# Fitting a nanobody to a helix and strand of BolA

A helix lying beside an exposed strand sets a binder two chemical problems. The helix presents side chains that must be matched in shape and polarity, while the strand presents backbone groups that need precisely placed hydrogen-bond partners. The site considered here, on the bacterial DNA-binding transcriptional regulator BolA, poses both, with acidic residues scattered among nonpolar ones. All structures and effects on binding described here are computed, not measured in a laboratory.

Target sequence: MMNDVQAELEARLIAALSPTELSVMDESHLHAGHVGARGGARHFAVRIVSLKFNGLTRMAQHRLVYAAMADLMPHPIHALRIESIATLV

Starting nanobody: QVQLVESGGGVVQPGRSLRLSCAASGFTFSSSIVGWYRQAPGKQRELVASISPSTGYTNYADSVKGRFTISRDNSKNTMYLQMNSLKPEDTAVYYCATWYKEPGTNIRRIHWGQGTQVTVSS

The predicted pose of the binder on its target:
Amino acid sequence: MMNDVQAELEARLIAALSPTELSVMDESHLHAGHVGARGGARHFAVRIVSLKFNGLTRMAQHRLVYAAMADLMPHPIHALRIESIATLV
Amino acid sequence: QVQLVESGGGVVQPGRSLRLSCAASGFTFSSSIVGWYRQAPGKQRELVASISPSTGYTNYADSVKGRFTISRDNSKNTMYLQMNSLKPEDTAVYYCATWYKEPGTNIRRIHWGQGTQVTVSS
């Protein structure tokens, strides 16, 4: 099935960051402008809670997310919107 | 409700093999990401292996690559971890886990089994 991009993104984030909570939402319909619709480009919103974010700046947290899935950009994934959350303990 | 029941743990000598099983119920197993974690005394619980539902992608901790194999049997709602060439540092409680998505939400939260002890000692 060609719709497995979200599943692969979820699996990579789980493997790299061991989250306790993960939300991945396909937002491709919000960017369905002429260029953004070409080639089935995908846009995702990610909310991810992980101990691996503890002690990191937000920029460093986002770098960890991108590192987990870098080879999926720019195709099939054009963009991520990231909400990274360190755990309180 | 989500239930995960591990079996197959035990005490073995270094170099031997064990196969862990995880029986799942209370959710759609075939559409869920599942995996194994382990926790040694005094250490944080760490991901050992995971397997995606539709693509069969597997991921392994570096410390177990080439020795451990995760698999799933969707017809039996069961996940397995084949552990070969066991070392004393593999000693831990092993937990089956799933990132279950509640119906009507977009959120996956981790759910754990009760754990099964694996002890590798000479």
């Amino acid at each position: 099935m060609m719709n497995d991009v979200q599943a692969e993104l979820e699996a990579r984030l789980i493997a790299a960051l061991s989250p306790t909570e993960l939300s991945v939402m396909d937002e491709s319909h919000l960017h369905a402008g002429h260029v953004g619709a070409r080639g089935g480009a995908r846009h995702f919103a990610v909310r991810i809670v992980s101990l691996k974010f503890n002690g990191l700046t937000r920029m460093a947290q986002h770098r960890l997310v991108y590192a987990a899935m870098a080879d999926l950009m720019p195709h099939p994934i054009h963009a991520l919107r990231i909400e990274s959350i360190a755990t309180l303990v | 409700q989500v239930q995960l029941v591990e079996s197959g743990g035990g005490v073995v000598q270094p170099g031997r093999s064990l196969r862990l099983s995880c029986a799942a119920s209370g959710f759609t197993f075939s559409s869920s990401i599942v995996g194994w974690y382990r926790q040694a005394p005094g250490k944080q619980r760490e991901l050992v292996a995971s397997i995606s539902p539709s693509t069969g992608y597997t991921n392994y901790a570096d410390s177990v690559k080439g020795r451990f194999t995760i698999s799933r049997d969707n017809s039996k709602n069961t996940m397995y971890l084949q552990m070969n060439s066991l070392k004393p540092e593999d000693t831990a409680v092993y937990y089956c886990a799933t990132w279950y998505k509640e119906p009507g939400t977009n959120i996956r939260r981790i759910h754990w089994g009760q754990g099964t002890q694996v002890t590798v000692s000479s």

Numbering is sequential along each chain and follows no antibody scheme. All edits are to the nanobody; residues named from Met1 to Met25 belong to the target. Each variant is built on and compared with the baseline, the best design so far.

## 1. Ile33Phe

Ile33, in CDR1, rests against Glu10 and Ile14 of the target helix. Phenylalanine is predicted to be helpful and is carried forward. It keeps both contacts and reaches Ala7 and Ala11, although contacts elsewhere with Asp4 and Met25 disappear. The small alanines probably leave room for a broad ring to cover more helix.

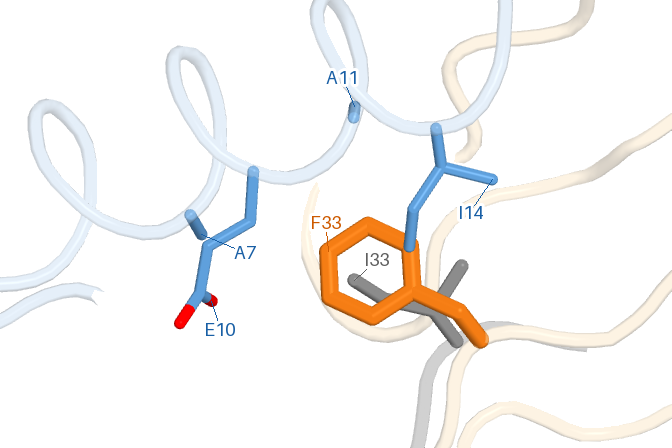
Ile33Phe beside target Ala7, Glu10, Ala11 and Ile14, with the old side chain gray, the new one orange and target residues blue. Each close-up shows one of several predicted models, with close polar atoms joined by dashes; some don't hold up in repeat predictions, and the text doesn't count them.

## 2. Ser31Asp

Ser31, also in CDR1, has no lasting contact with BolA. The aspartate variant is a better predicted binder and becomes the baseline. Asp31 has no steady partner either. Nanobody Asn106 regains target Met25, but the contacts do not clearly explain the gain.

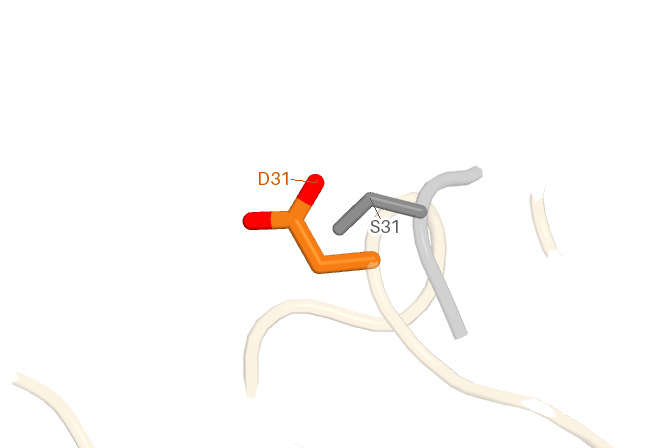
Ser31Asp, with no target residue near enough to draw.

## 3. Ser52Met + Asn106Tyr + Arg108Trp

Ser52 in CDR2 grazes target Ala11. In CDR3, Asn106 hydrogen-bonds through its backbone to Ser23 and touches Met25, while Arg108 forms a salt bridge with Glu10 and pairs with the backbone of Leu22. The combination is predicted to be severely harmful.

Met52 meets Ala11, Tyr106 keeps only Met25, and nanobody Phe33 loses Ala7. Trp108 lies against Glu10 and Leu22 and hydrogen-bonds to both, but has no charge. Losing the salt bridge or the Ser23 bond may be responsible.

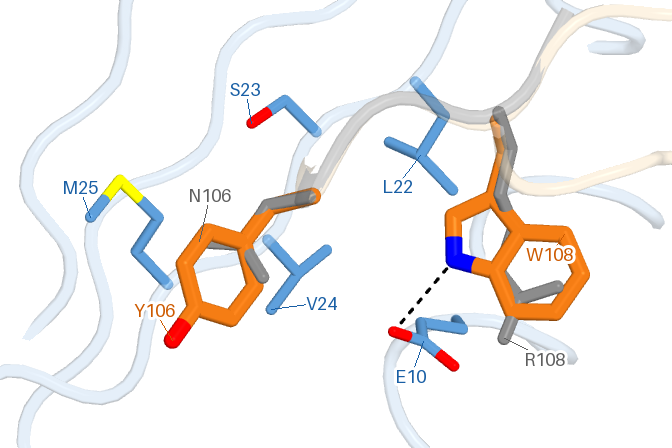
Asn106Tyr + Arg108Trp beside target Glu10, Leu22, Ser23, Val24 and Met25.

## 4. Phe33Leu + Ser54Arg + Arg109Ser

Phe33 covers target Ala7, Glu10, Ala11 and Ile14, Ser54 in CDR2 has no steady partner, and Arg109 in CDR3 forms a salt bridge with Glu21. The calculation strongly disfavors this variant. Leu33 reaches only Ala11 and Ile14, Arg54 brushes Met2, and Ser109 scarcely meets Thr20 and Glu21. Reduced helix coverage is a plausible cost, though the edits cannot be separated.

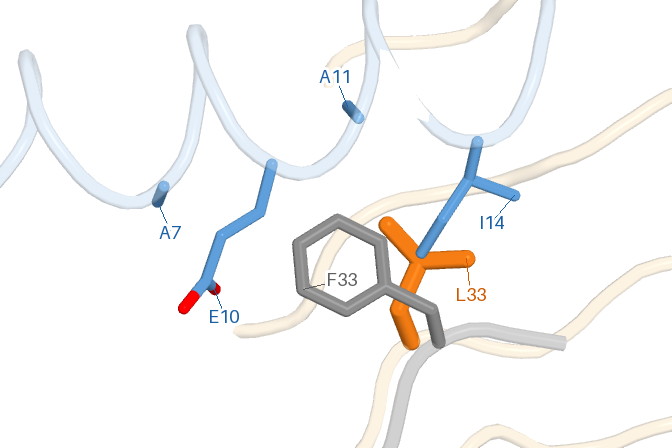
Phe33Leu beside target Ala7, Glu10, Ala11 and Ile14.

## 5. Thr58Ile + Tyr100Pro + Ile110Leu

Neither Thr58 in CDR2 nor Tyr100 in CDR3 steadily touches BolA. Ile110, in CDR3, lies against target Thr20, their backbones hydrogen-bonded. Together the edits are predicted to be beneficial, and all three join the baseline.

Leu110 preserves the Thr20 interactions, while Ile58 and Pro100 remain without partners. Nanobody Tyr57 gains Ala7, Ala11 and a hydrogen bond to the Asp4 backbone, as some packing against Met25 and Glu21 is lost. The benefit may be indirect, perhaps through proline restricting the loop, but no single edit can take the credit.

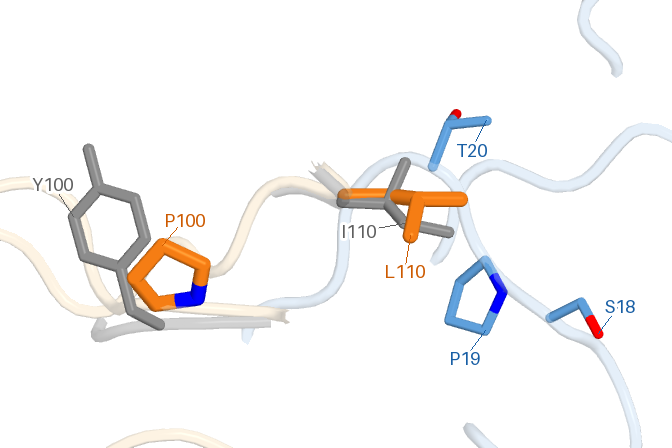
Ile110Leu + Tyr100Pro with target Ser18, Pro19 and Thr20.

## 6. Phe33Tyr

In this baseline, Phe33 contacts target Glu10, Ala11 and Ile14. Adding a hydroxyl is predicted to be neutral, so phenylalanine stays. Tyr33 retains those contacts and hydrogen-bonds to Glu10 and the Ala7 backbone. Polar groups give up water to form such bonds, which may cancel the benefit.

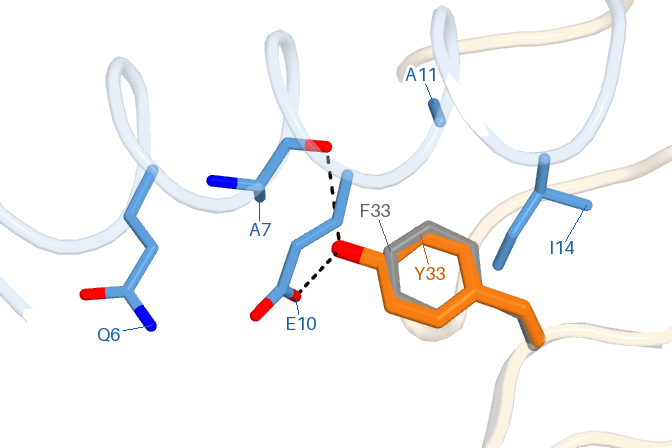
Phe33Tyr beside target Gln6, Ala7, Glu10, Ala11 and Ile14.

## 7. Tyr57Phe

Tyr57, in CDR2, covers target Ala7, Glu8 and Ala11 and bonds to the Asp4 backbone. Removing its hydroxyl is predicted to be harmless, and the baseline stands. Phe57 loses the bond but keeps the packing, suggesting that whatever this position contributes comes mainly from the ring.

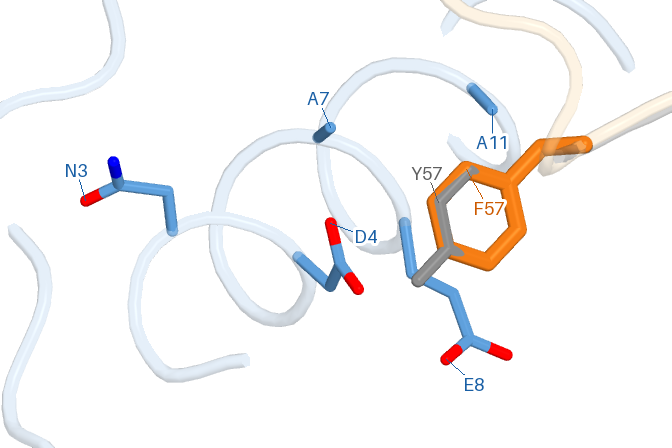
Tyr57Phe beside target Asn3, Asp4, Ala7, Glu8 and Ala11.

## 8. Trp99Leu

Trp99, in CDR3, sits against target Ile14 and hydrogen-bonds to the Pro19 backbone. The leucine variant is a far poorer predicted binder. Leu99 still touches Ile14, but the bond is gone and the pose shifts. Nanobody Phe33 loses Glu10 and Ala11, and framework Tyr37 loses its bond to Ser18. Tryptophan probably fixes the orientation by combining a large nonpolar face with a hydrogen-bond donor.

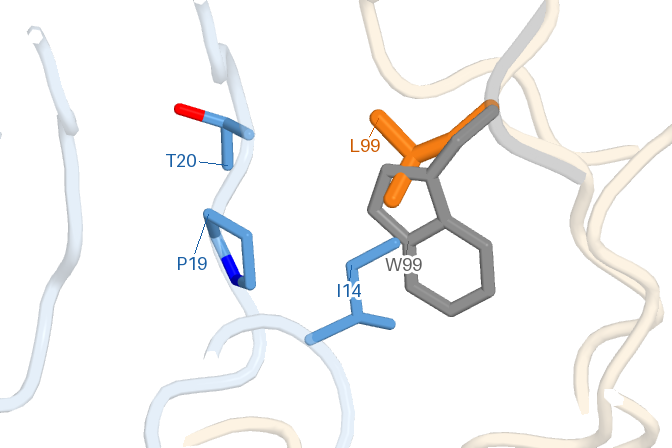
Trp99Leu beside target Ile14, Pro19 and Thr20.

## 9. Phe33Asp + Tyr57Asn + Leu110Tyr

Phe33 and Tyr57 cover the target helix, and Leu110 pairs with Thr20. This set is predicted to be highly deleterious. No reliable pose emerges, so new contacts cannot be assigned. Removing both rings while placing a negative charge near Glu10 is a likely cause.

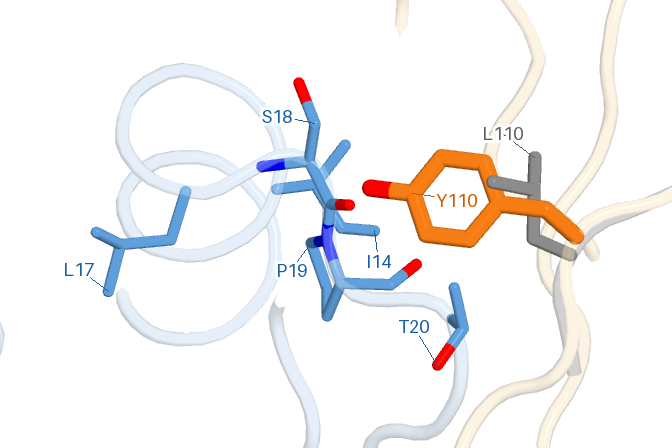
Leu110Tyr laid onto the earlier design's pose, with target Ile14, Leu17, Ser18, Pro19 and Thr20.

## 10. Phe33Ile + Gly56Leu + Asn106Ser

Phe33 touches target Glu10, Ala11 and Ile14, Gly56 in CDR2 grazes Met1, and Asn106 now only skims Leu22 through Met25. The calculation neither favors nor disfavors the variant, and it is not adopted.

Ile33 loses Ala11, and Leu56 finds no steady partner. Ser106 bonds to Ser23 and touches Met25, while nanobody Arg108 adds packing against Glu10. These gains may offset the missing ring, or the ring may matter less in this baseline than at the start.

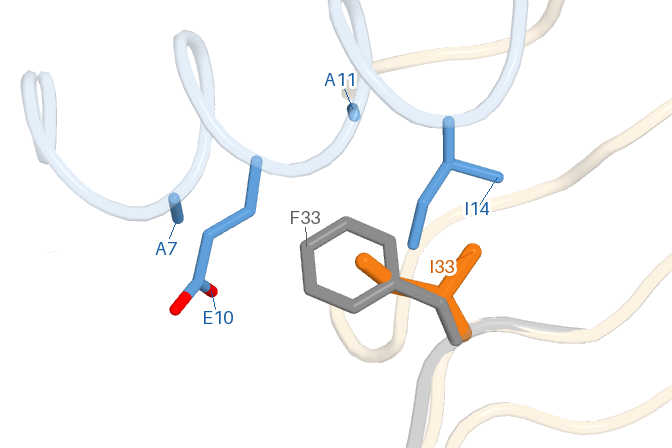
Phe33Ile beside target Ala7, Glu10, Ala11 and Ile14.

## 11. Arg109Glu

Arg109 forms a salt bridge with target Glu21. Reversing the charge is predicted to be neutral, and arginine stays. Glu109 now sits near a like charge without evident penalty. Water may screen this pair, so that the salt bridge is worth less than it looks.

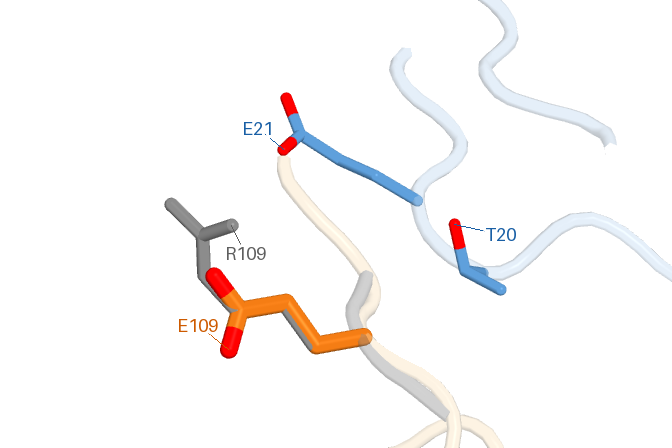
Arg109Glu beside target Thr20 and Glu21.

## 12. Leu110Arg

Leu110 touches target Thr20 and shares a backbone hydrogen bond with it. Arginine gives a comparable predicted binder, leaving the baseline unchanged. It keeps both interactions and adds a bond to the Ser18 backbone. The backbone pairing, which either residue can supply, probably matters more than the side chain.

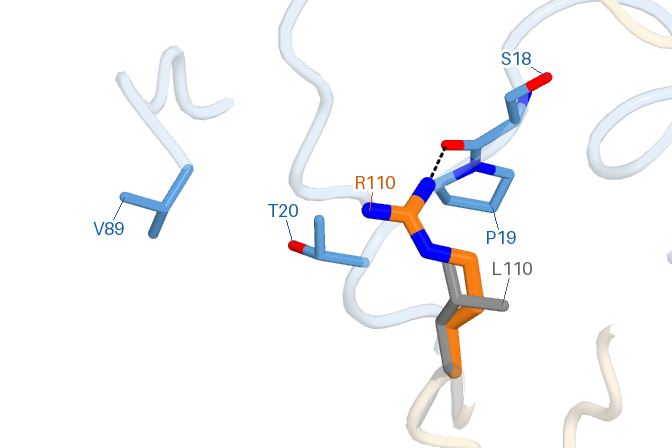
Leu110Arg beside target Ser18, Pro19, Thr20 and Val89.

## 13. Asn106Met

Asn106 makes only glancing contact with the target strand from Leu22 to Met25. The edit is predicted to be harmless but is not kept. Met106 merely brushes Leu22, Ser23 and Val24, so it presumably buries too little nonpolar surface to help.

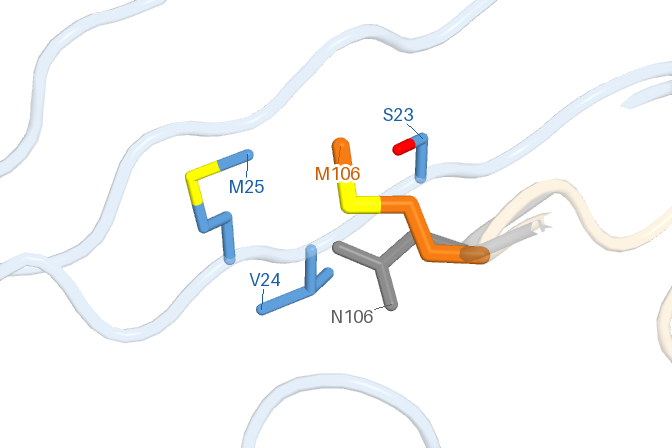
Asn106Met beside target Ser23, Val24 and Met25.

## 14. Leu110Gln

Leu110 holds target Thr20 by packing and backbone pairing. The calculation shows no clear preference between glutamine and leucine, which remains. Gln110 preserves these contacts, touches Pro19 and bonds to the Ser18 backbone. As with arginine, extra side-chain contacts seem to add little.

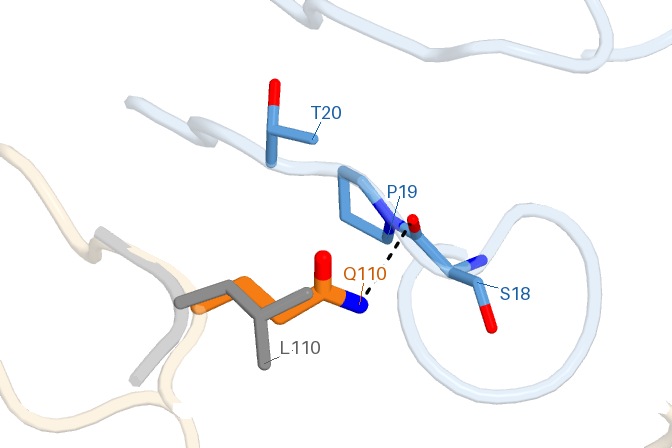
Leu110Gln beside target Ser18, Pro19 and Thr20.

## 15. Phe33Lys + Asn59Ile + Leu110Tyr

Phe33 lies over target Glu10, Ala11 and Ile14, Asn59 in CDR2 meets Ala15, and Leu110 pairs with Thr20. The result is a much poorer predicted binder, with no dependable pose to inspect. Burying lysine's charge against the helix may cost more than nearby Glu10 repays. However, Tyr110 also appears in variant 9 and could contribute to both outcomes.

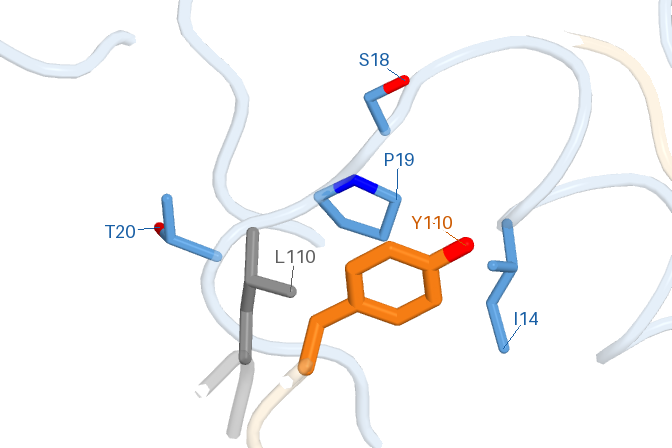
Leu110Tyr with target Ile14, Ser18, Pro19 and Thr20.

## 16. Trp99Leu + Arg108Phe + Arg109Lys

Trp99 links target Ile14 and Pro19, Arg108 engages Glu10 and Leu22, and Arg109 pairs with Glu21. These edits are predicted to be very harmful. Leu99 keeps only Ile14, while Phe108 and Lys109 still touch their partners but form no salt bridges. The pose shifts, and nanobody Phe33 and Tyr37 lose the same contacts as in variant 8. Trp99Leu alone could therefore explain the result.

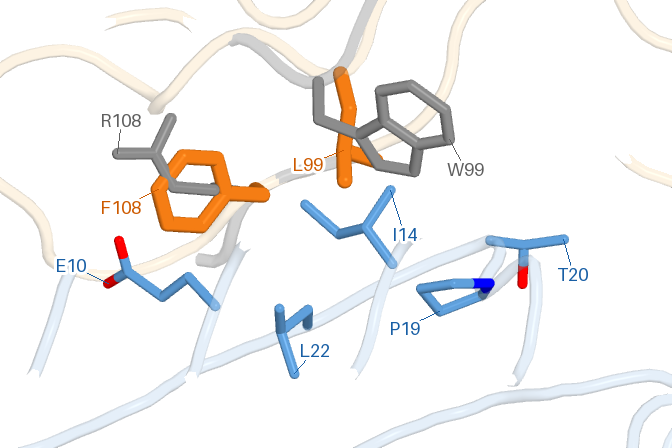
Arg108Phe + Trp99Leu beside target Glu10, Ile14, Pro19, Thr20 and Leu22.

## 17. Ile107Val

Ile107, in CDR3, leans on target Glu21. Shortening it is predicted to be neutral, and isoleucine stays. Val107 only skirts Glu21, Leu22 and Ser23, suggesting that the original packing contributes little.

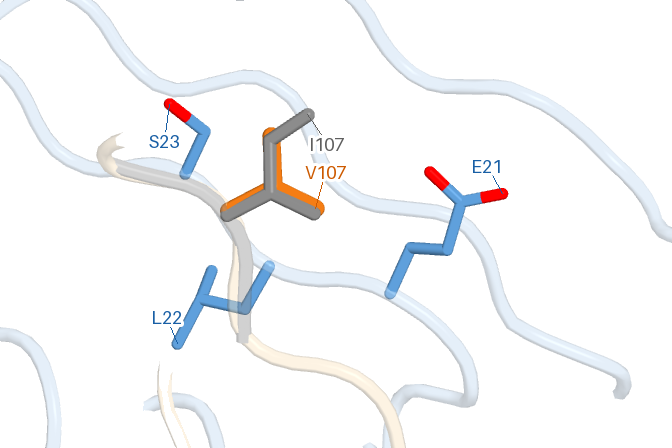
Ile107Val beside target Glu21, Leu22 and Ser23.

## What BolA wants from a binder

The best design is variant 5, carrying Ser31Asp + Ile33Phe + Thr58Ile + Tyr100Pro + Ile110Leu. It is a far better predicted binder than the start, and its interface is modelled with confidence.

Final sequence: QVQLVESGGGVVQPGRSLRLSCAASGFTFSDSFVGWYRQAPGKQRELVASISPSTGYINYADSVKGRFTISRDNSKNTMYLQMNSLKPEDTAVYYCATWPKEPGTNIRRLHWGQGTQVTVSS

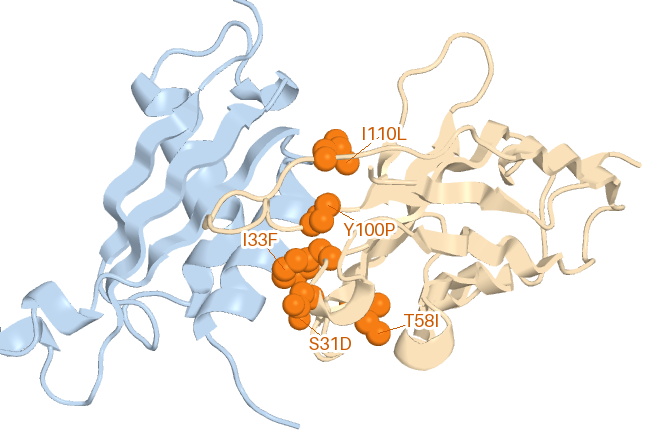
The final complex, with the target pale blue, the nanobody pale orange and side chains that differ from the start as orange spheres.

Along the helix, the predictions favor aromatic side chains. The clearest case is nanobody Trp99, spanning target Ile14 and the Pro19 backbone. Phenylalanine or tyrosine suits positions 33 and 57, although Ile33 is tolerated alongside other edits. Nanobody Leu47 and Asn59 meet Ala15, and Tyr37 bonds to Ser18, but none is tested alone.

Along the strand, the predictions favor a CDR3 whose backbone pairs with target Leu22 and Thr20 through positions 108 and 110. Arginine facing Glu10 is the prudent choice at 108, though its replacements appear only in combinations. Position 110 accepts leucine, arginine or glutamine, and 106, 107 and 109 tolerate the single edits tried.

The calculation disfavors leucine at 99, as well as the combinations that put leucine or a charge at 33, an aromatic residue at 108 or tyrosine at 110. Extra side-chain hydrogen bonds at 33 and 110 bring no predicted gain, so preserving helix coverage and backbone pairing comes first.